The binder, a nanobody, covers a patch of neighbouring β-strands and an adjoining loop on a lipid/polyisoprenoid-binding YceI-like domain-containing protein from Sporocytophaga. This surface mixes charged, polar and hydrophobic side chains.

Target sequence: MKTESKRQTNISEERDTLWIIDQDHTTIRFFAKHLIISKISGIFKSFEGKVKSVGNDFSTAEIEFKAEVKSLDTGKKERDTHLLSEDFFKASKYPHIHFISTSIRRINSKEFEVEGDITIKDVKKSILMNVHLGGITIDPSGQERAGFSMSAWVNRFDFGLNWNNVMDTGGAIVGEKIDIECDVEIVKRN

Starting binder sequence: DVQLQESGGGSVQAGGSLTLSCTASGLDLSYARMGWYRQAPGKERELIATILYNGRAYYKDSVQGRFIITRDNTGDNTKSTVTLQMNRLKPEDTAVYYCNTRVQGYRGDTWGQGTRVTVSS

Folding the sequences together gives this model.
Amino acid sequence: MKTESKRQTNISEERDTLWIIDQDHTTIRFFAKHLIISKISGIFKSFEGKVKSVGNDFSTAEIEFKAEVKSLDTGKKERDTHLLSEDFFKASKYPHIHFISTSIRRINSKEFEVEGDITIKDVKKSILMNVHLGGITIDPSGQERAGFSMSAWVNRFDFGLNWNNVMDTGGAIVGEKIDIECDVEIVKRN
Amino acid sequence: DVQLQESGGGSVQAGGSLTLSCTASGLDLSYARMGWYRQAPGKERELIATILYNGRAYYKDSVQGRFIITRDNTGDNTKSTVTLQMNRLKPEDTAVYYCNTRVQGYRGDTWGQGTRVTVSS
């Protein structure tokens, strides 16, 4: 008598669809205030990401993302060198920023709240992202792709990013809140 | 601990309006996401409106254009008031309405006890 067959759960859905981030059509941007009067902005140029979902239902998604810290570009070499140094990211010791989703909540047909764990240096914290689905389409090469815009924020001090360059003349102060704004395309892997 | 207190529920005729209010107090709420859920009899609780710390609001499609969520973060980081203006109410809007908050870095949502809204034909 095979009673183990009666204990099989009716798992109605599996994540059967894999999507890969398209680095060429994705921008990972961050912003910080400078002296409370202006913004310093930058990007990460090199990253990887994948999304597993039930078909095209992104409320089911599991997301994994990794950015190369050395790929940061704020448009000023001296600043970028300092940000990569022991004073800030310690990029040689902590070469990546990681994100792994933990839950997704659909707000409406195009808006989602995504929660996940972001790891910067040796610190992992929960982050909330607001995600807008721009659409799903077939590109000219026949690949299915989806486009998103998203926003989030972190407090840099939560991750030990404590450096503040204060000059004798009342110098520059970089704000604690770092805004994150991304435009993302992902491509369905066949 | 975050504390949530709803008010403003009641009975109204179809086509009428009601305003729900929620006062949130507790830890640092300056960046908390606030929202409203509702649960109709026999149905699952559903998210109907959310508002971010910066005032951006999002709505479930079924209430878009009829409901307006607004937020007032007076200068005390430990208090926030969220309002749901509900216009052109329909019998389908009958539910218990729950205020909800999510604070980044903490697990789970915080819920109020709910306020009942009844819309009669």
């Amino acid at each position: 008598m095979k009673t183990e067959s009666k204990r099989q759960t009716n798992i109605s859905e599996e994540r059967d669809t894999l999507w890969i981030i398209d680095q060429d059509h994705t921008t990972i941007r961050f912003f910080a205030k400078h002296l409370i009067i202006s913004k310093i902005s930058g990007i990460f140029k090199s990253f990887e990401g994948k999304v597993k979902s039930v078909g095209n239902d992104f409320s089911t998604a599991e997301i994994e993302f990794k950015a190369e810290v050395k790929s940061l570009d704020t448009g000023k070499k001296e600043r970028d060198t300092h940000l990569l140094s022991e004073d800030f990211f310690k990029a040689s010791k902590y070469p990546h920023i990681h994100f792994i989703s933990t839950s997704i909540r659909r707000i409406n047909s195009k808006e989602f709240e995504v929660e996940g764990d972001i790891t910067i240096k040796d610190v992992k914290k929960s982050i909330l992202m607001n995600v807008h689905l721009g659409g799903i389409t077939i590109d000219p090469s026949g690949q299915e792709r989806a486009g998103f815009s998203m926003s989030a924020w972190v407090n840099r001090f939560d991750f030990g990013l404590n450096w503040n360059n204060v000059m004798d003349t009342g110098g520059a102060i970089v704000g604690e809140k770092i805004d994150i704004e991304c435009d993302v395309e992902i491509v369905k892997r066949n | 601990d975050v504390q949530l207190q709803e008010s403003g529920g009641g009975s109204v005729q179809a086509g009428g309006s009601l305003t729900l209010s929620c006062t949130a107090s507790g830890l640092d709420l300056s960046y908390a996401r606030m929202g409203w859920y509702r649960q109709a009899p026999g149905k699952e609780r559903e998210l109907i409106a959310t508002i971010l710390y910066n005032g951006r609001a999002y709505y479930k499609d079924s209430v878009q254009g009829r409901f307006i969520i607004t937020r007032d973060n007076t200068g005390d980081n430990t208090k926030s008031t969220v309002t749901l203006q509900m216009n052109r109410l329909k019998p389908e809007d009958t539910a218990v309405y729950y205020c909800n908050t999510r604070v980044q870095g903490y697990r789970g949502d915080t819920w109020g006890q709910g306020t009942r809204v009844t819309v009669s034909s």

All structures are computed, and each binding outcome is a prediction from a modelled interface, not a measurement. Numbering is sequential along each chain, without an antibody scheme. Every candidate is made from and compared with the template, the best design so far.

## Candidate 1

The predicted consequence of Tyr31Thr, Arg33Lys and Asp109Asn is greatly weakened binding. In the template, binder Tyr31 rests against target Trp153 and Lys177, while binder Arg33 and Asp109 form salt bridges with target Glu113 and Arg105, respectively. The candidate cannot be placed reliably, so no single contact can be blamed.

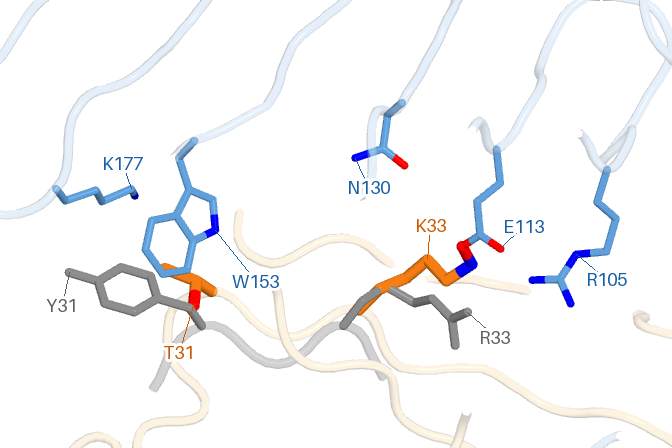
Arg33Lys and Tyr31Thr near target Glu113, Trp153 and Lys177, with old side chains gray, new ones orange and target residues blue. These views use one predicted model apiece and draw its polar contacts as dashes; a bond that most other predictions lack is treated as absent in the text.

## Candidate 2

Once Tyr31Glu, Tyr58Gln and Tyr59Val are adopted, the binder is predicted to bind much more loosely. Glu31 gains a salt bridge to target Lys177, Gln58 still touches target Ile107 and Glu111, and Val59 keeps the backbone hydrogen bond to target Asn108. Binder Leu47 loses target Ile107, but the contacts hardly explain so large a drop.

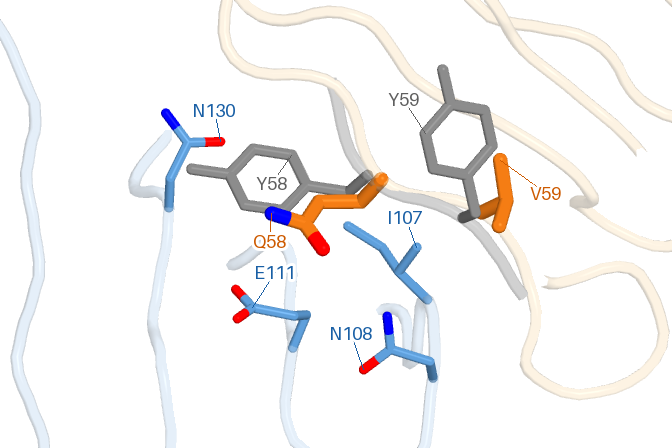
Tyr58Gln and Tyr59Val near target Ile107, Asn108 and Glu111.

## Candidate 3

Tyr31Leu, Tyr53Trp and Tyr58Val together favor binding in the model. Trp53 trades the tyrosine's hydrogen bond to target Lys177 for packing against target Ala152 and Trp153, a plausible fit for a broad indole ring. Leu31 still meets target Trp153, and Val58 retains target Ile107 and Glu111. Binder Arg56, though unedited, gains a salt bridge to target Glu111 and a hydrogen bond to target Asn130. All three edits enter the template.

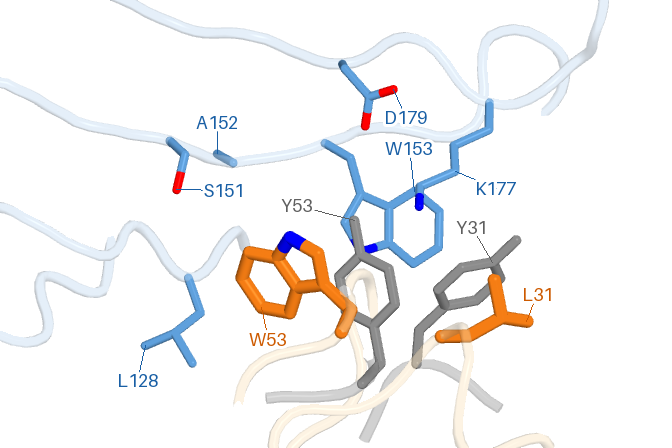
Tyr53Trp and Tyr31Leu near target Ala152, Trp153 and Lys177.

## Candidate 4

Tyr59Leu with Gly105Phe is a probable large impairment. Both binder positions bond through their backbones in the template, Tyr59 to target Asn108 and Gly105 to target Ser126. No dependable binding pose emerges. Glycine may permit a close approach or a CDR3 conformation that phenylalanine cannot.

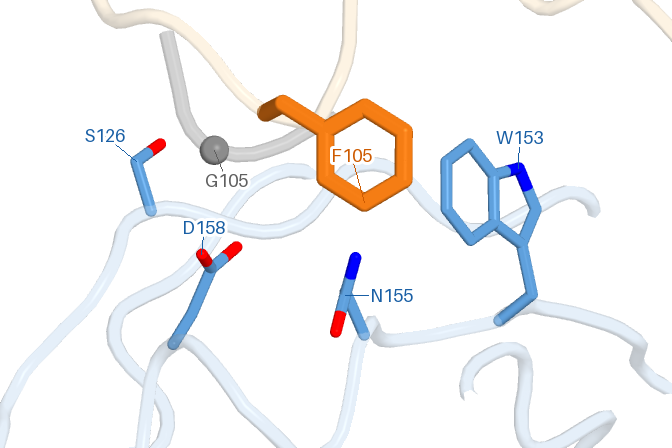
Gly105Phe with target Ser126 and Trp153.

## Candidate 5

Following Leu31Ile, Arg56Asn and Gly105Ile, the complex shows severely impaired predicted binding. Its arrangement is again uncertain. Asparagine cannot reproduce the salt bridge from binder Arg56 to target Glu111, and β-branched isoleucine restricts the backbone where binder Gly105 meets target Ser126. Either could contribute, as could the altered side chain facing target Trp153.

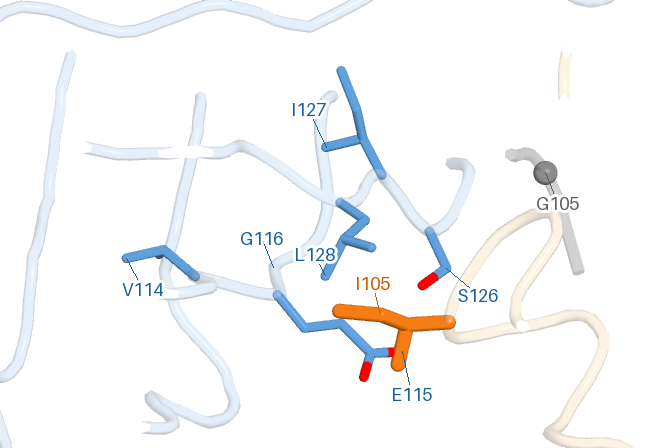
Gly105Ile near target Ser126, Ile127 and Leu128, with the variant laid onto the template's pose.

## Candidate 6

Introducing Arg102Met and Tyr106Gly sharply decreases the binder's predicted affinity. Met102 lies against target Glu115 and Leu128, but lacks the arginine's salt bridge to Glu115 and hydrogen bond to target Ser126. Binder Tyr106 only grazed the target, yet glycine there may loosen CDR3, whose Arg107 also loses its salt bridge to target Asp117.

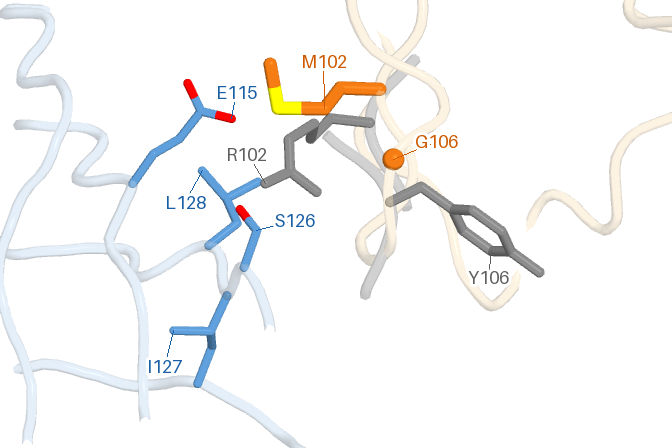
Arg102Met and Tyr106Gly near target Glu115, Ser126 and Leu128.

## Candidate 7

The computed consequence of Leu52Tyr and Arg56Lys is strengthened binding. Tyr52 keeps the leucine's contact with target Asn130 and adds a hydrogen bond to target Glu113, whose carboxylate suits a hydroxyl donor. Lys56 preserves the arginine's bonds to target Glu111 and Asn130 and now also packs against Asn130. Elsewhere, binder Ser30 gains a backbone hydrogen bond to target Lys177, while binder Asp109 loses target Arg105. Both edits are carried forward.

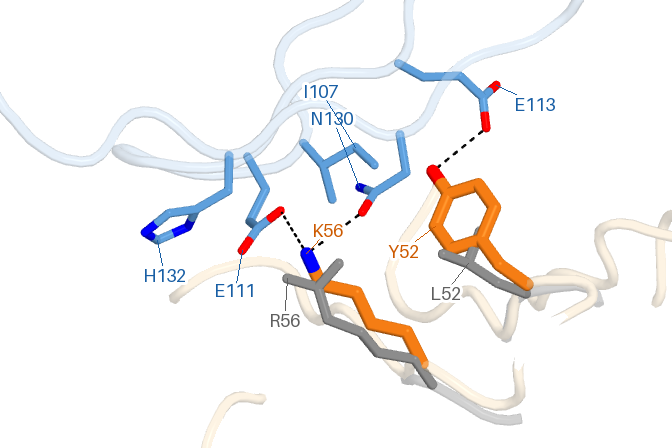
Arg56Lys and Leu52Tyr near target Glu111, Glu113 and Asn130.

## Candidate 8

With Arg107Pro and Asp109Glu in place, the binder is expected to bind about as before. Pro107 gives up the arginine's salt bridge to target Asp117, which therefore seems dispensable. Neither acid at binder position 109 holds a lasting contact. The template stays unchanged.

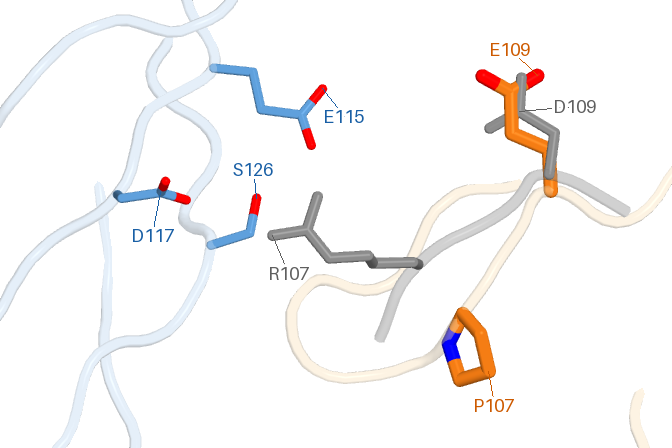
Arg107Pro and Asp109Glu with target Glu115, Asp117 and Ser126.

## Candidate 9

Leu31Pro, Tyr52Phe and Lys56Met are predicted to disfavor binding. Pro31 still touches target Trp153. Phe52 packs against target Ile107, Glu113 and Asn130 but has no hydroxyl to bond with Glu113, and uncharged Met56 only brushes target Glu111 and Asn130. The added packing apparently does not make up for the lost polar bonds.

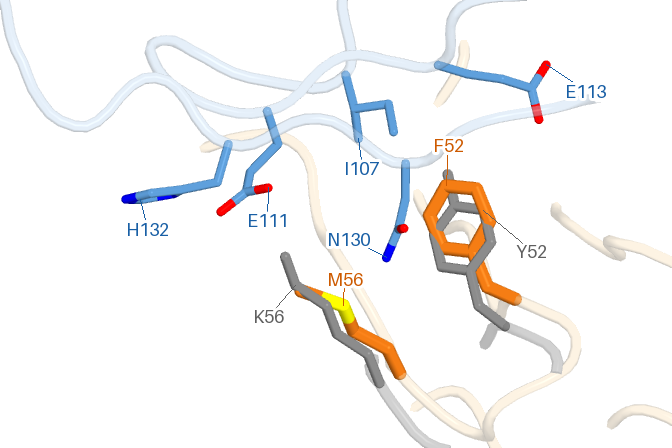
Tyr52Phe and Lys56Met near target Glu111, Glu113 and Asn130.

## Candidate 10

Lys56Arg, Gln104Val and Arg107Gln amount to a probable impairment. Arg56 keeps the salt bridge to target Glu111 but shifts from target Asn130 to His132. Gln107 loses the bridge to target Asp117, which seemed dispensable earlier. The likelier cost is at binder position 104, where glutamine hydrogen-bonds to the backbone of target Leu128 and Trp153, whereas valine merely packs against Trp153.

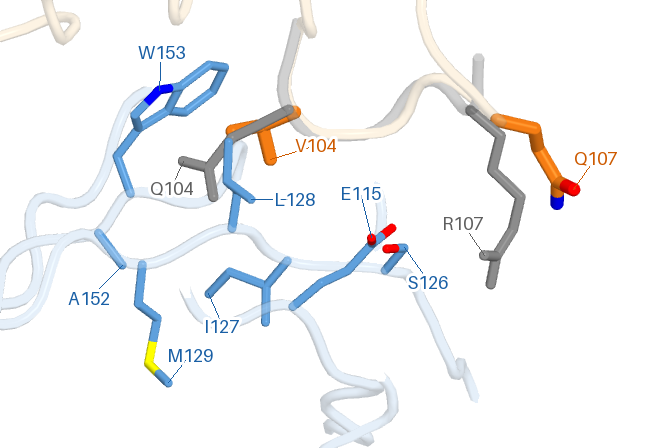
Gln104Val and Arg107Gln with target Ile127, Leu128 and Trp153.

## Candidate 11

After Ser30Ile and Tyr52Thr, the modelled complex shows impaired binding. Ile30 loses the backbone hydrogen bond to target Lys177. Thr52 has a hydroxyl but seems too short to reach target Glu113, and it scarcely meets target Asn130. Binder Lys56 also lets go of Asn130, suggesting that the tyrosine helps position its neighbour.

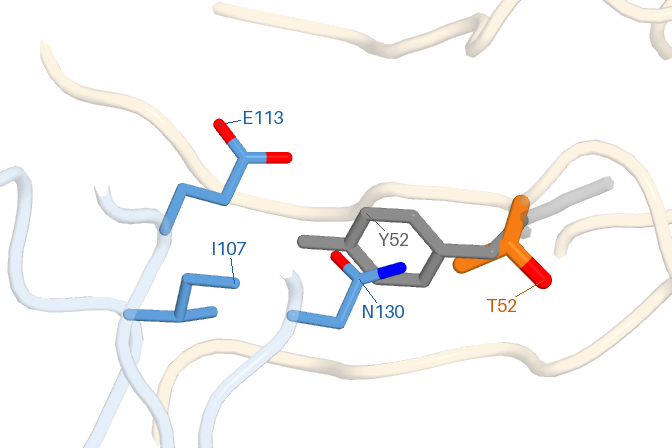
Tyr52Thr near target Ile107, Glu113 and Asn130.

## Candidate 12

Introducing Leu29Ile, Arg107Pro and Asp109Glu increases predicted affinity. The contacts do not explain this: Pro107 drops the bridge to target Asp117, Glu109 only skims target Arg105, and binder Ser30 loses its bond to target Lys177. The two CDR3 edits alone were neutral in candidate 8, which points to Leu29Ile. Neither residue at that position steadily touches the target, so the effect may come through the shape of CDR1. All three edits join the template.

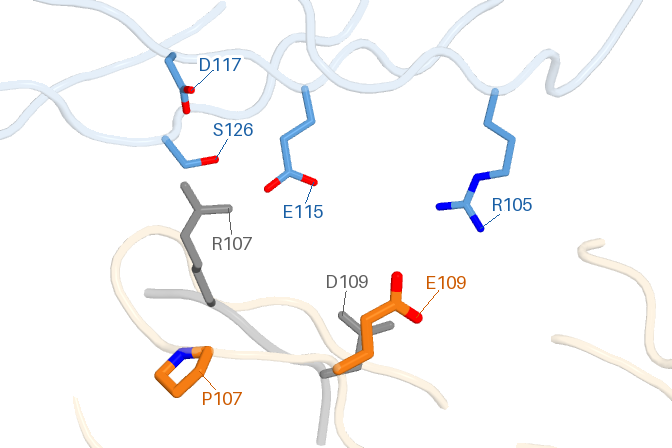
Arg107Pro and Asp109Glu with target Arg105, Glu115 and Asp117.

## Candidate 13

The expected consequence of Tyr52Phe, Asn54Pro and Tyr59Phe is much weaker binding. Phe52 again forfeits the hydrogen bond to target Glu113, and binder Lys56 loses its own to target Asn130. Phe59 keeps the backbone bond to target Asn108. Pro54 gives up only slight contacts with target Asn130 and Ser151, but may distort CDR2, since binder Trp53 also loses target Leu128.

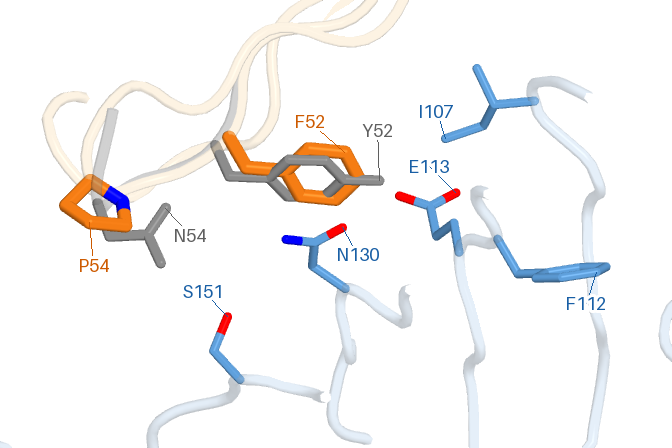
Tyr52Phe and Asn54Pro near target Glu113, Asn130 and Ser151.

## Candidate 14

Once Val58Ala and Tyr59Gly are made, the binder is predicted to hold the target about as tightly. Ala58 still touches target Ile107 and Glu111, and Gly59 bonds to target Asn108 without needing a side chain. Binder Lys56 loses its bonds to target Glu111 and Asn130, but it and binder Asn54 gain hydrogen bonds to target Ser151, perhaps compensating. The template is retained.

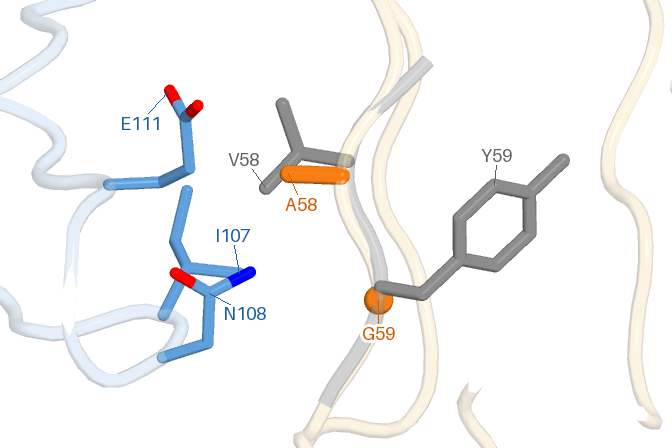
Val58Ala and Tyr59Gly near target Ile107, Asn108 and Glu111.

## Candidate 15

Tyr52Phe, Lys56Glu and Glu109Gly strongly disfavor binding in the model. No trustworthy pose is found. In the template's arrangement, Glu56 would face the like charge of target Glu111, and Phe52 could not hydrogen-bond to target Glu113. Binder Glu109 had only a marginal contact to lose.

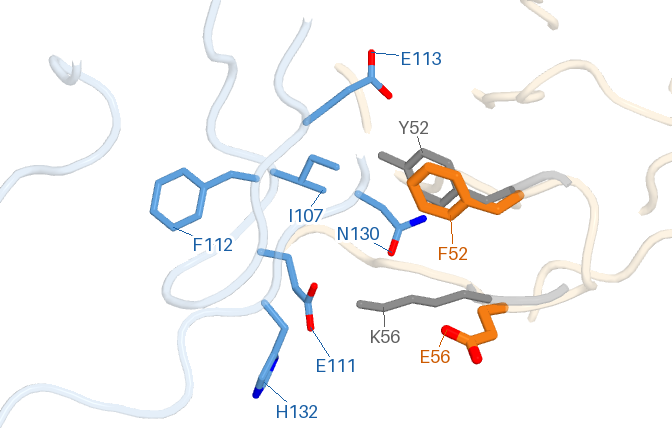
Tyr52Phe and Lys56Glu near target Glu111, Glu113 and Asn130, with the variant laid onto the template's pose.

## Candidate 16

Thr50Ala with Val58Pro probably leaves binding about the same. Ala50 surrenders only faint contacts with target Ile107 and Glu113, while Pro58 packs against target Ile107 and Glu111 as valine does. A compact nonpolar residue seems sufficient at position 58. Neither edit is kept.

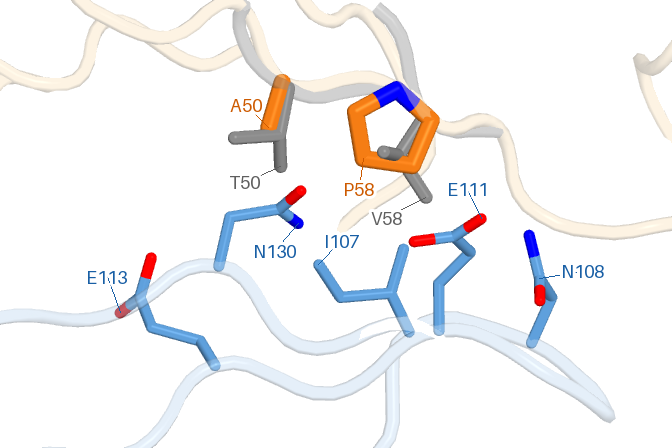
Val58Pro and Thr50Ala near target Ile107, Glu111 and Glu113.

## The final design and the target's preferences

Candidate 12 is the best design, with a confidently modelled interface and far better predicted binding than the start. It carries Leu29Ile, Tyr31Leu, Leu52Tyr, Tyr53Trp, Arg56Lys, Tyr58Val, Arg107Pro and Asp109Glu.

Final binder sequence: DVQLQESGGGSVQAGGSLTLSCTASGLDISLARMGWYRQAPGKERELIATIYWNGKAVYKDSVQGRFIITRDNTGDNTKSTVTLQMNRLKPEDTAVYYCNTRVQGYPGETWGQGTRVTVSS

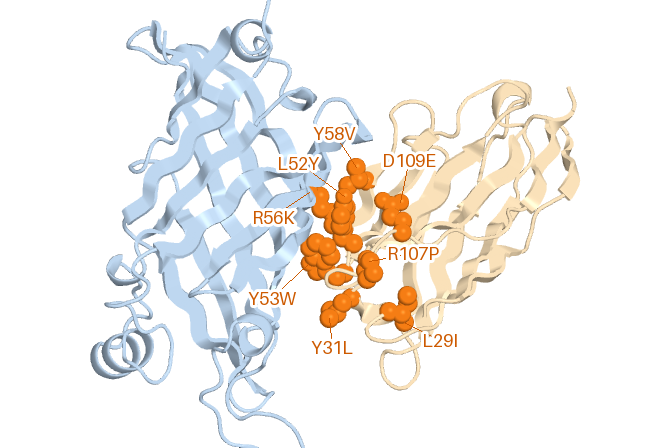
The final complex, with the target pale blue, the binder pale orange and side chains that differ from the start as orange spheres.

Because the edits come in groups, most single-position preferences are inferences. The predictions favor positive charges and hydrogen-bond donors facing the target's glutamates: binder Lys56 at Glu111, Arg33 and Tyr52 at Glu113, and Arg102 at Glu115. Around target Leu128, Ala152 and Trp153, they favor hydrophobic packing from binder Trp53 and Leu31, together with Gln104 bonding to the target backbone.

Target Ile107 is covered by binder Leu47 and a small nonpolar residue at position 58. Binder Tyr37 hydrogen-bonds to target Arg105, and the backbone of binder position 59 to target Asn108. Outside the contact surface, isoleucine appears preferable to leucine at binder position 29.

The predictions argue against bulky replacements for binder Gly105, an uncharged or acidic residue at 56, and removing the charge at 102 or the amide at 104. They also favor keeping both the reach and the hydroxyl of binder Tyr52.